# Reading a minibinder interface on a Vibrio DUF3990 protein

A tyrosine on one of the target's helices marks this site, offering both a packing surface and a backbone hydrogen bond. The target is a DUF3990 domain-containing protein from Vibrio, and its partner is a helical minibinder of 72 residues. All structures and outcomes here are computed, and none is measured.

Target sequence: MSKIFYHGSDDYLPPGTKLRNCVDYEGKWGAAGFYRGLEYHRPNKFTAHKDSVFLVKELEDLEYAGGGEEYTFLVVPKGDVTKHDMYWSTKVTELMDSGFCVESDVVKEAALKYWSGEASEAPAWEYMCKEAIVLRVFDWDVDSSLIKDARTVLEQKKILRREQTLCPS

Starting binder: MYNKINFKGKTPGEIVFLHRSYMFSLAEQGYSKEEQYRKLAEFAERAYEQTGFLKFKKASERLALFESLARR

Predicted starting complex, target first:
Amino acid sequence: MSKIFYHGSDDYLPPGTKLRNCVDYEGKWGAAGFYRGLEYHRPNKFTAHKDSVFLVKELEDLEYAGGGEEYTFLVVPKGDVTKHDMYWSTKVTELMDSGFCVESDVVKEAALKYWSGEASEAPAWEYMCKEAIVLRVFDWDVDSSLIKDARTVLEQKKILRREQTLCPS
Amino acid sequence: MYNKINFKGKTPGEIVFLHRSYMFSLAEQGYSKEEQYRKLAEFAERAYEQTGFLKFKKASERLALFESLARR
């Protein structure tokens, strides 16, 4: 069963668009601590950041996963998807900014936790794949309202169920 | 201290990573999701005010929406 994710882009992407990394990711991020540190320690089985489409499962995480800000899309990844906690990429950047070299054990440890998919205490998940298919644009006015309404209905159902359980005669 | 950061002279990417670091710091301090979103929106708004980078105005607006959703 295909899973639905969110992807941010500065360009409008029609339904059916095949998303692949077409931005010079190396040129944009090549000097950044997270990129240098993560890619230096990337195990061979993982797709490189420069070859990846970045997705999130939670809209709240979209602001931190990189990508464009103009549009938000619902997408379905094609092929393998790997899951990574942005806490560890943030930690790599902080360590390198504080003066640790990329080869240090502390940078390596944080980078390998990123690649292994280890969860921090408060994880912020990003997902990587080689290709994704655009389903449609996410309408922040309409779709967010529908999410709020669905949460309200679920909470009402929980309350009614508890009242029926707690009202024995 | 994140509320005293001078954003002038920083690239958008540098500001994004400071914003991300702030988010994790707020979570570690035990703030509610509502309060985290409010503070993160304020950070983004200040970044926009100091730099003019529209991406942070949009980030501020989206984070304010998440604050509203978390309040309910």

The binder's first helix meets that tyrosine, Tyr64, and the target stretch from Met86 to Glu94. Its third helix lies against target Glu60, Glu63, Glu70 and Trp140. Each variant makes replacements in the reference, the best binder so far.

## The third helix and the acidic patch

What happens when L65Y and F66L are made together?

Prediction: The pair is neutral in silico, and the reference stands. Binder Tyr65 rests on target Trp140 as leucine does. Binder Leu66 keeps target Glu60 but loses Leu59 and Trp140. New polar bonds to Glu60 from binder Lys33 and Tyr37 may compensate.

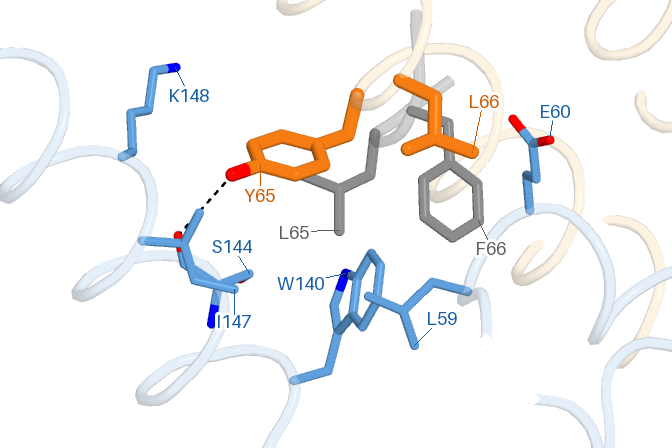
L65Y and F66L near target Leu59, Glu60 and Trp140, with old side chains gray, new ones orange and target residues blue. Here and below, any dashes link polar atoms that lie close in one sampled model; the text goes by what most predictions agree on, which may be fewer bonds.

How does a variant with S21N, K55L and A59Q fare?

Prediction: It underperforms in silico. Binder Asn21 touches target Glu94 without serine's hydrogen bond, and binder Leu55 leaves target Glu69. These losses may outweigh the new bond from binder Gln59 to the backbone of target Gly66.

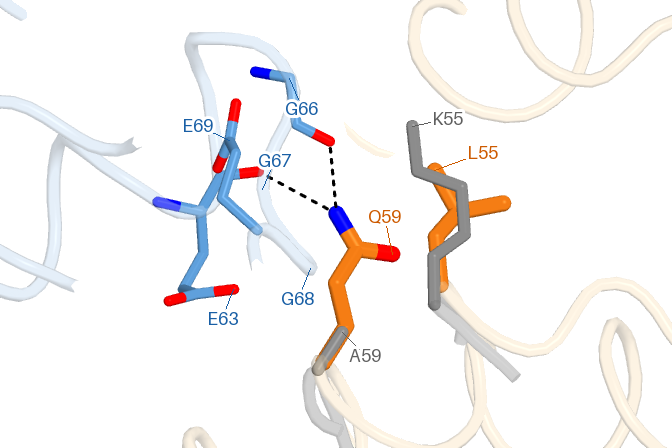
A59Q and K55L near target Glu63, Gly66, Gly67 and Glu69.

What do K58R and L69I do?

Prediction: The variant outperforms in silico and becomes the reference. Binder Arg58 preserves the salt bridge to target Glu70, while binder Ile69 reaches target Arg151 as well as Lys148. The wider packing may help, though neither replacement is tested alone.

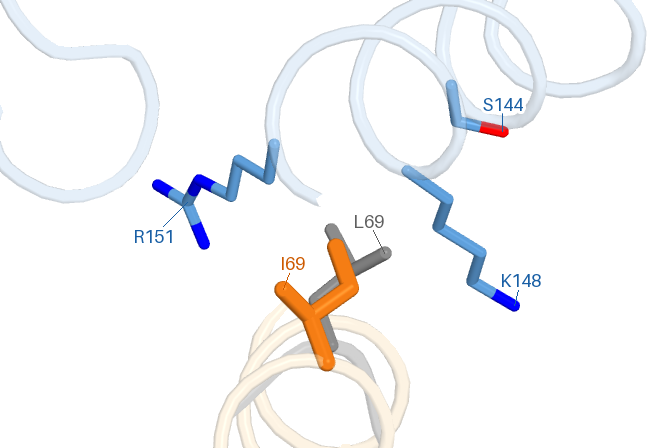
L69I near target Ser144, Lys148 and Arg151.

## The first helix and the aromatic patch

What is the effect of G13L?

Prediction: Tighter binding is expected, and the replacement is carried forward. Glycine only grazes target Trp29, whereas leucine lies against Trp29 and Phe34, probably burying aromatic surface that glycine cannot cover.

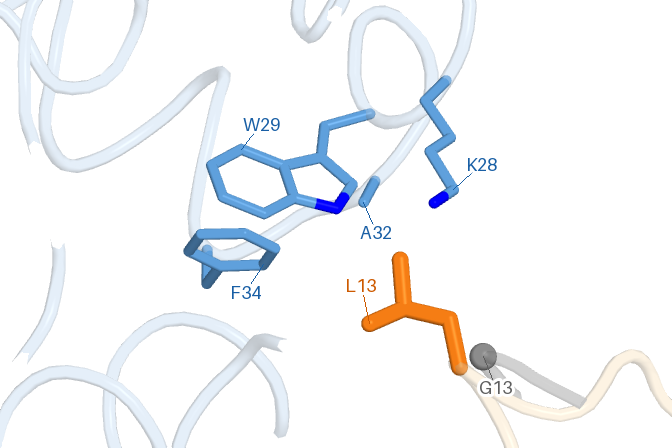
G13L near target Trp29 and Phe34.

How does F17R compare with the reference?

Prediction: It is predicted to bind more weakly. Arginine gains a salt bridge to target Asp97 but gives up Thr90, and binder His19 and Arg20 lose their packing on target Tyr64. A nonpolar side chain seems to suit this position better.

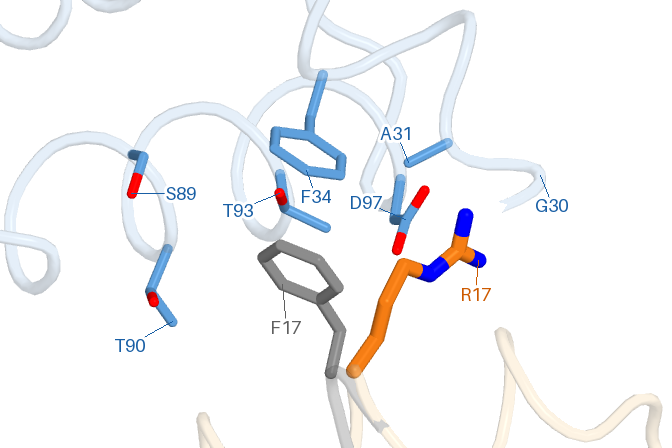
F17R near target Phe34, Thr90, Thr93 and Asp97.

What follows from combining F17L, R20K and R72H?

Prediction: The combination is predicted to be beneficial and becomes the reference. Binder Leu17 keeps only target Phe34. Binder Lys20 retains target Tyr64 and Met86 but releases Ser89 and Thr90. Binder position 72 trades a salt bridge with target Asp149 for packing on Glu155, and binder Ser68 gains a hydrogen bond to target Lys148. These contacts do not readily explain the gain.

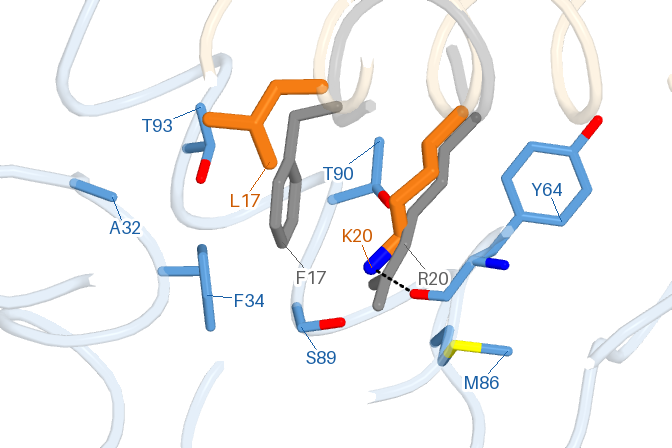
R20K and F17L near target Phe34, Tyr64 and Met86.

## The surfaces around target Tyr87 and Trp140

What happens with F24R and F66L?

Prediction: The variant underperforms severely in silico. In the reference, binder Phe24 nestles among target Met86, Tyr87, Thr90 and Ala124, while binder Phe66 covers target Leu59, Glu60 and Trp140. With both rings replaced, the binder cannot be placed reliably.

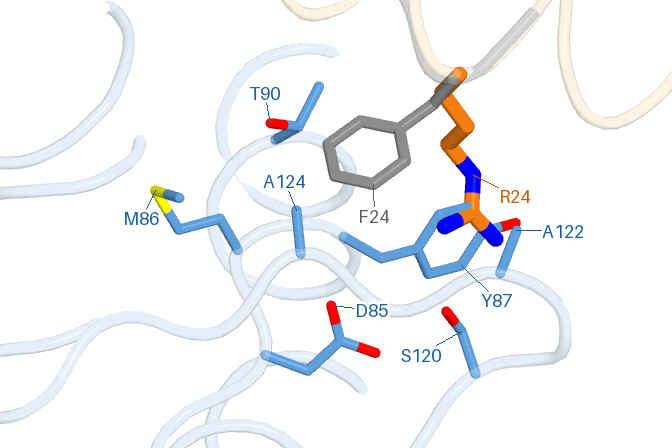
F24R, laid onto the earlier design's pose, near target Met86, Tyr87 and Ala124.

How do F24V and F66Y fare?

Prediction: Much weaker binding is expected. Binder Val24 retains target Tyr87 and Thr90 but loses Met86 and Ala124, plausibly because it is too short. Binder Tyr66 keeps the old packing and adds a hydrogen bond to the backbone of target Leu59, without rescuing the pair.

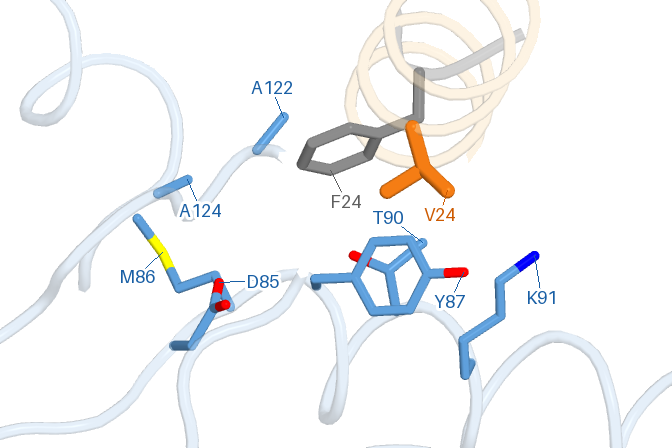
F24V near target Met86, Tyr87, Thr90 and Ala124.

What does F24R do alone?

Prediction: It is predicted to be strongly deleterious. Again no dependable binding arrangement emerges, even with binder Phe66 intact. A flexible, charged side chain appears unable to stand in for the ring against target Met86 and Tyr87.

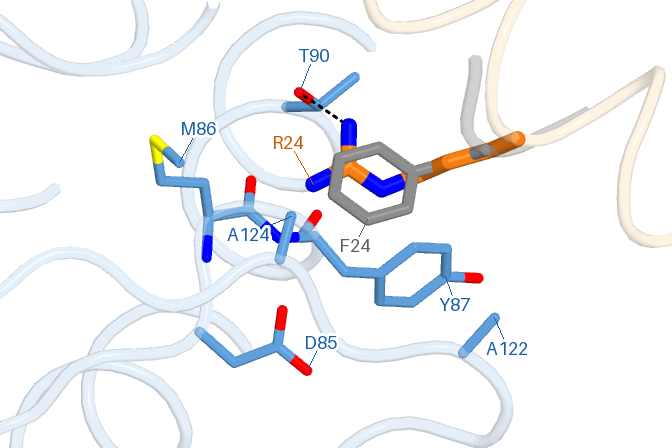
F24R near target Asp85, Met86, Tyr87 and Thr90.

Where do S21H and H72E leave the design?

Prediction: It underperforms by a wide margin in silico. Binder His21 keeps the hydrogen bond to target Glu94 and adds packing on Thr90 and Thr93. Binder Glu72 exchanges target Glu155 for a salt bridge with Lys148, which loses its bond to binder Ser68. The contacts leave so large a drop unexplained.

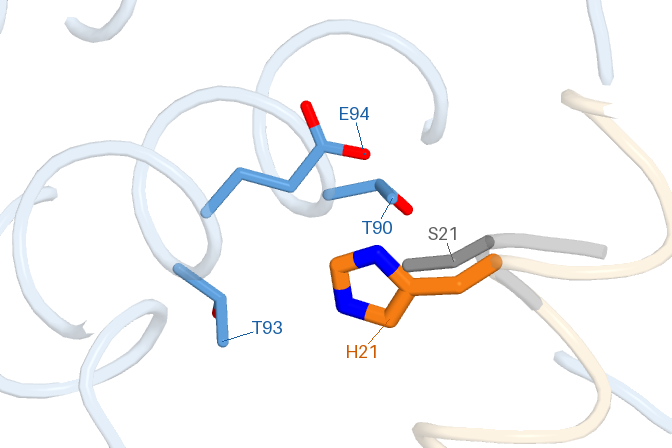
S21H near target Thr90, Thr93 and Glu94.

What results from L17F, L40G and F66Y?

Prediction: The variant is predicted to bind far more weakly. Binder Phe17 regains target Thr90 and Thr93, but the binder shifts and its Tyr66 loses target Leu59 and Trp140. Binder Gly40 gives up a marginal contact with target Tyr64 and may destabilize the second helix. The causes cannot be separated.

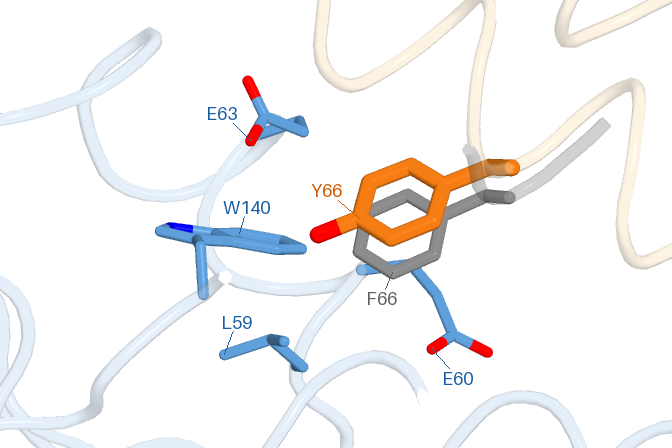
F66Y near target Leu59, Glu60, Glu63 and Trp140.

How does F24L with R62Y compare?

Prediction: The pair is strongly deleterious in silico. It replaces both the ring against target Tyr87 and the arginine against target Trp140. The modelled complex is too uncertain to show what either new side chain does.

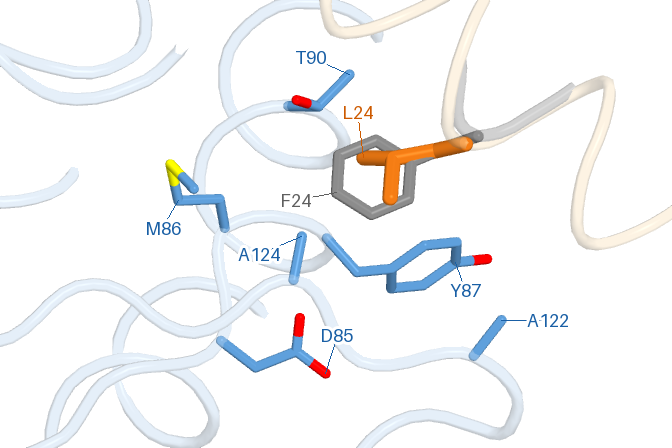
F24L near target Met86, Tyr87 and Thr90.

What about R62L with H72R?

Prediction: Modelled binding is much weaker. Binder Leu62 touches target Leu59 and Trp140, and binder Arg72 forms a salt bridge with target Glu155. However, binder Leu65 and Phe66 both lose Trp140, and binder Ser68 loses target Lys148, suggesting that the third helix sits less well.

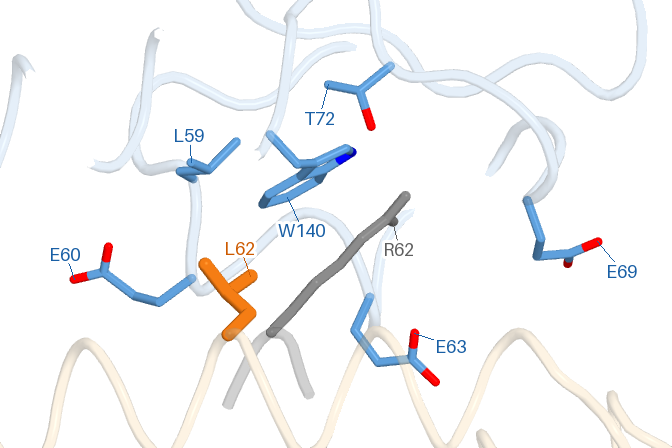
R62L near target Leu59, Glu63 and Trp140.

## The first helix across target Tyr64 and Met86

What changes with H19M?

Prediction: The replacement is predicted to be neutral and is not kept. Methionine leans on target Tyr64 as histidine does. The salt bridge from binder Arg58 to target Glu70 disappears without evident net cost.

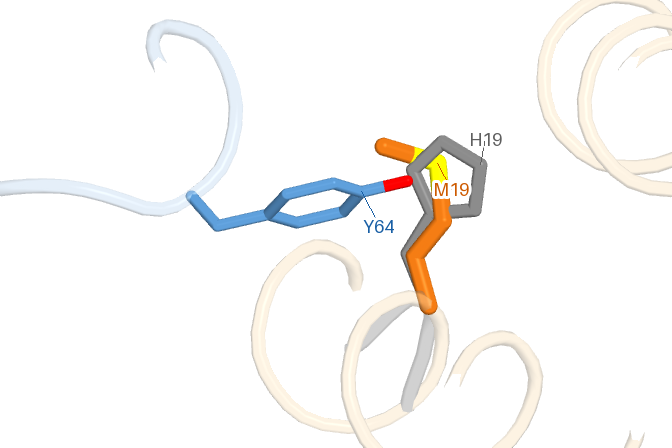
H19M beside target Tyr64.

How do K20R, S21E and R58Q fare together?

Prediction: They underperform in silico. Binder Arg20 gains a hydrogen bond to target Ser89 but stops packing on Tyr64 and Met86. Binder Glu21 brings a negative charge close to target Glu94, and binder Gln58 trades the salt bridge with target Glu70 for a backbone bond to Gly68. Repulsion and lost packing may both contribute.

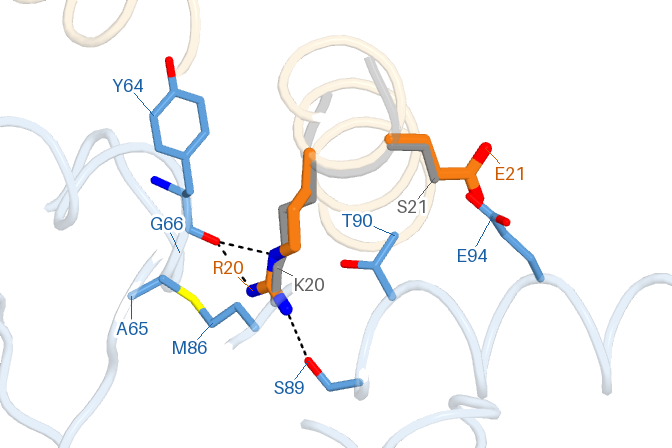
K20R and S21E near target Tyr64, Met86, Ser89 and Glu94.

What is the effect of F24E with I69A?

Prediction: The pair is expected to be highly deleterious. No trustworthy placement of the binder remains. Glutamate would put charge where the ring packs, and alanine would offer target Lys148 and Arg151 less surface than isoleucine.

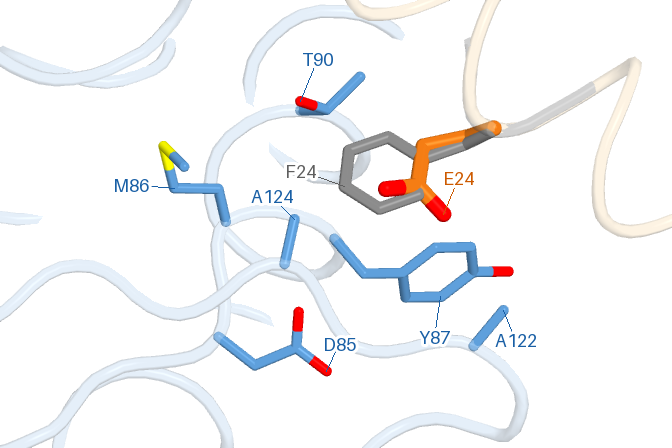
F24E, laid onto the earlier design's pose, near target Asp85, Met86 and Tyr87.

What happens with F24Y and L63V?

Prediction: The variant underperforms heavily in silico. Binder Tyr24 adds hydrogen bonds to target Asp85 and the Tyr87 backbone but loses Ala124. Binder position 63 hardly meets the target in either form. The hydroxyl may fit poorly, although valine could also disturb the binder's own helix.

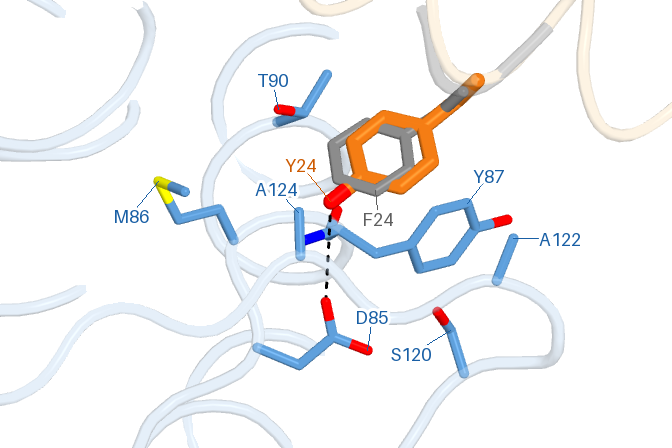
F24Y near target Asp85, Tyr87 and Ala124.

How does K20L fare?

Prediction: Weaker binding is predicted, so the reference stays. Leucine packs against target Tyr64, Met86 and Thr90, but its side chain cannot donate lysine's hydrogen bond to the Tyr64 backbone. The extra packing apparently does not repay that loss.

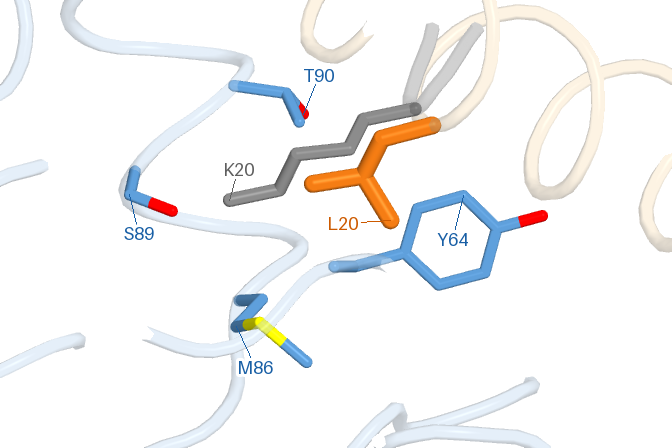
K20L near target Tyr64, Met86 and Thr90.

## The whole interface

The best design carries G13L, F17L, R20K, K58R, L69I and R72H. It far outperforms the starting binder in silico, and its interface is modelled with confidence.

Final binder: MYNKINFKGKTPLEIVLLHKSYMFSLAEQGYSKEEQYRKLAEFAERAYEQTGFLKFKRASERLALFESIARH

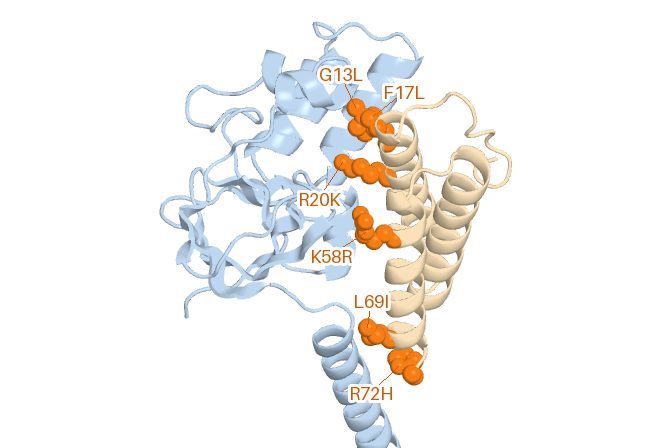
The final complex, with the target pale blue, the binder pale orange and side chains that differ from the start as orange spheres.

On the binder's first helix, the predictions favor phenylalanine at position 24, against target Met86, Tyr87, Thr90 and Ala124. Every variant replacing it fares far worse, although only arginine is tested alone. They also favor leucines at 13 and 17 for target Trp29 and Phe34, lysine at 20 to combine packing with a backbone bond at target Tyr64, and a small serine at 21 for target Glu94.

On the third helix, they favor binder Arg62, Leu65 and Phe66 around target Trp140, positive side chains at 55 and 58 facing target Glu69 and Glu70, and isoleucine at 69 against target Lys148 and Arg151. These preferences rest on combined replacements and are less certain.

The predictions discourage arginine at binder position 17 or 24, an acid beside target Glu94, and new polar bonds gained at the expense of well-fitted nonpolar packing.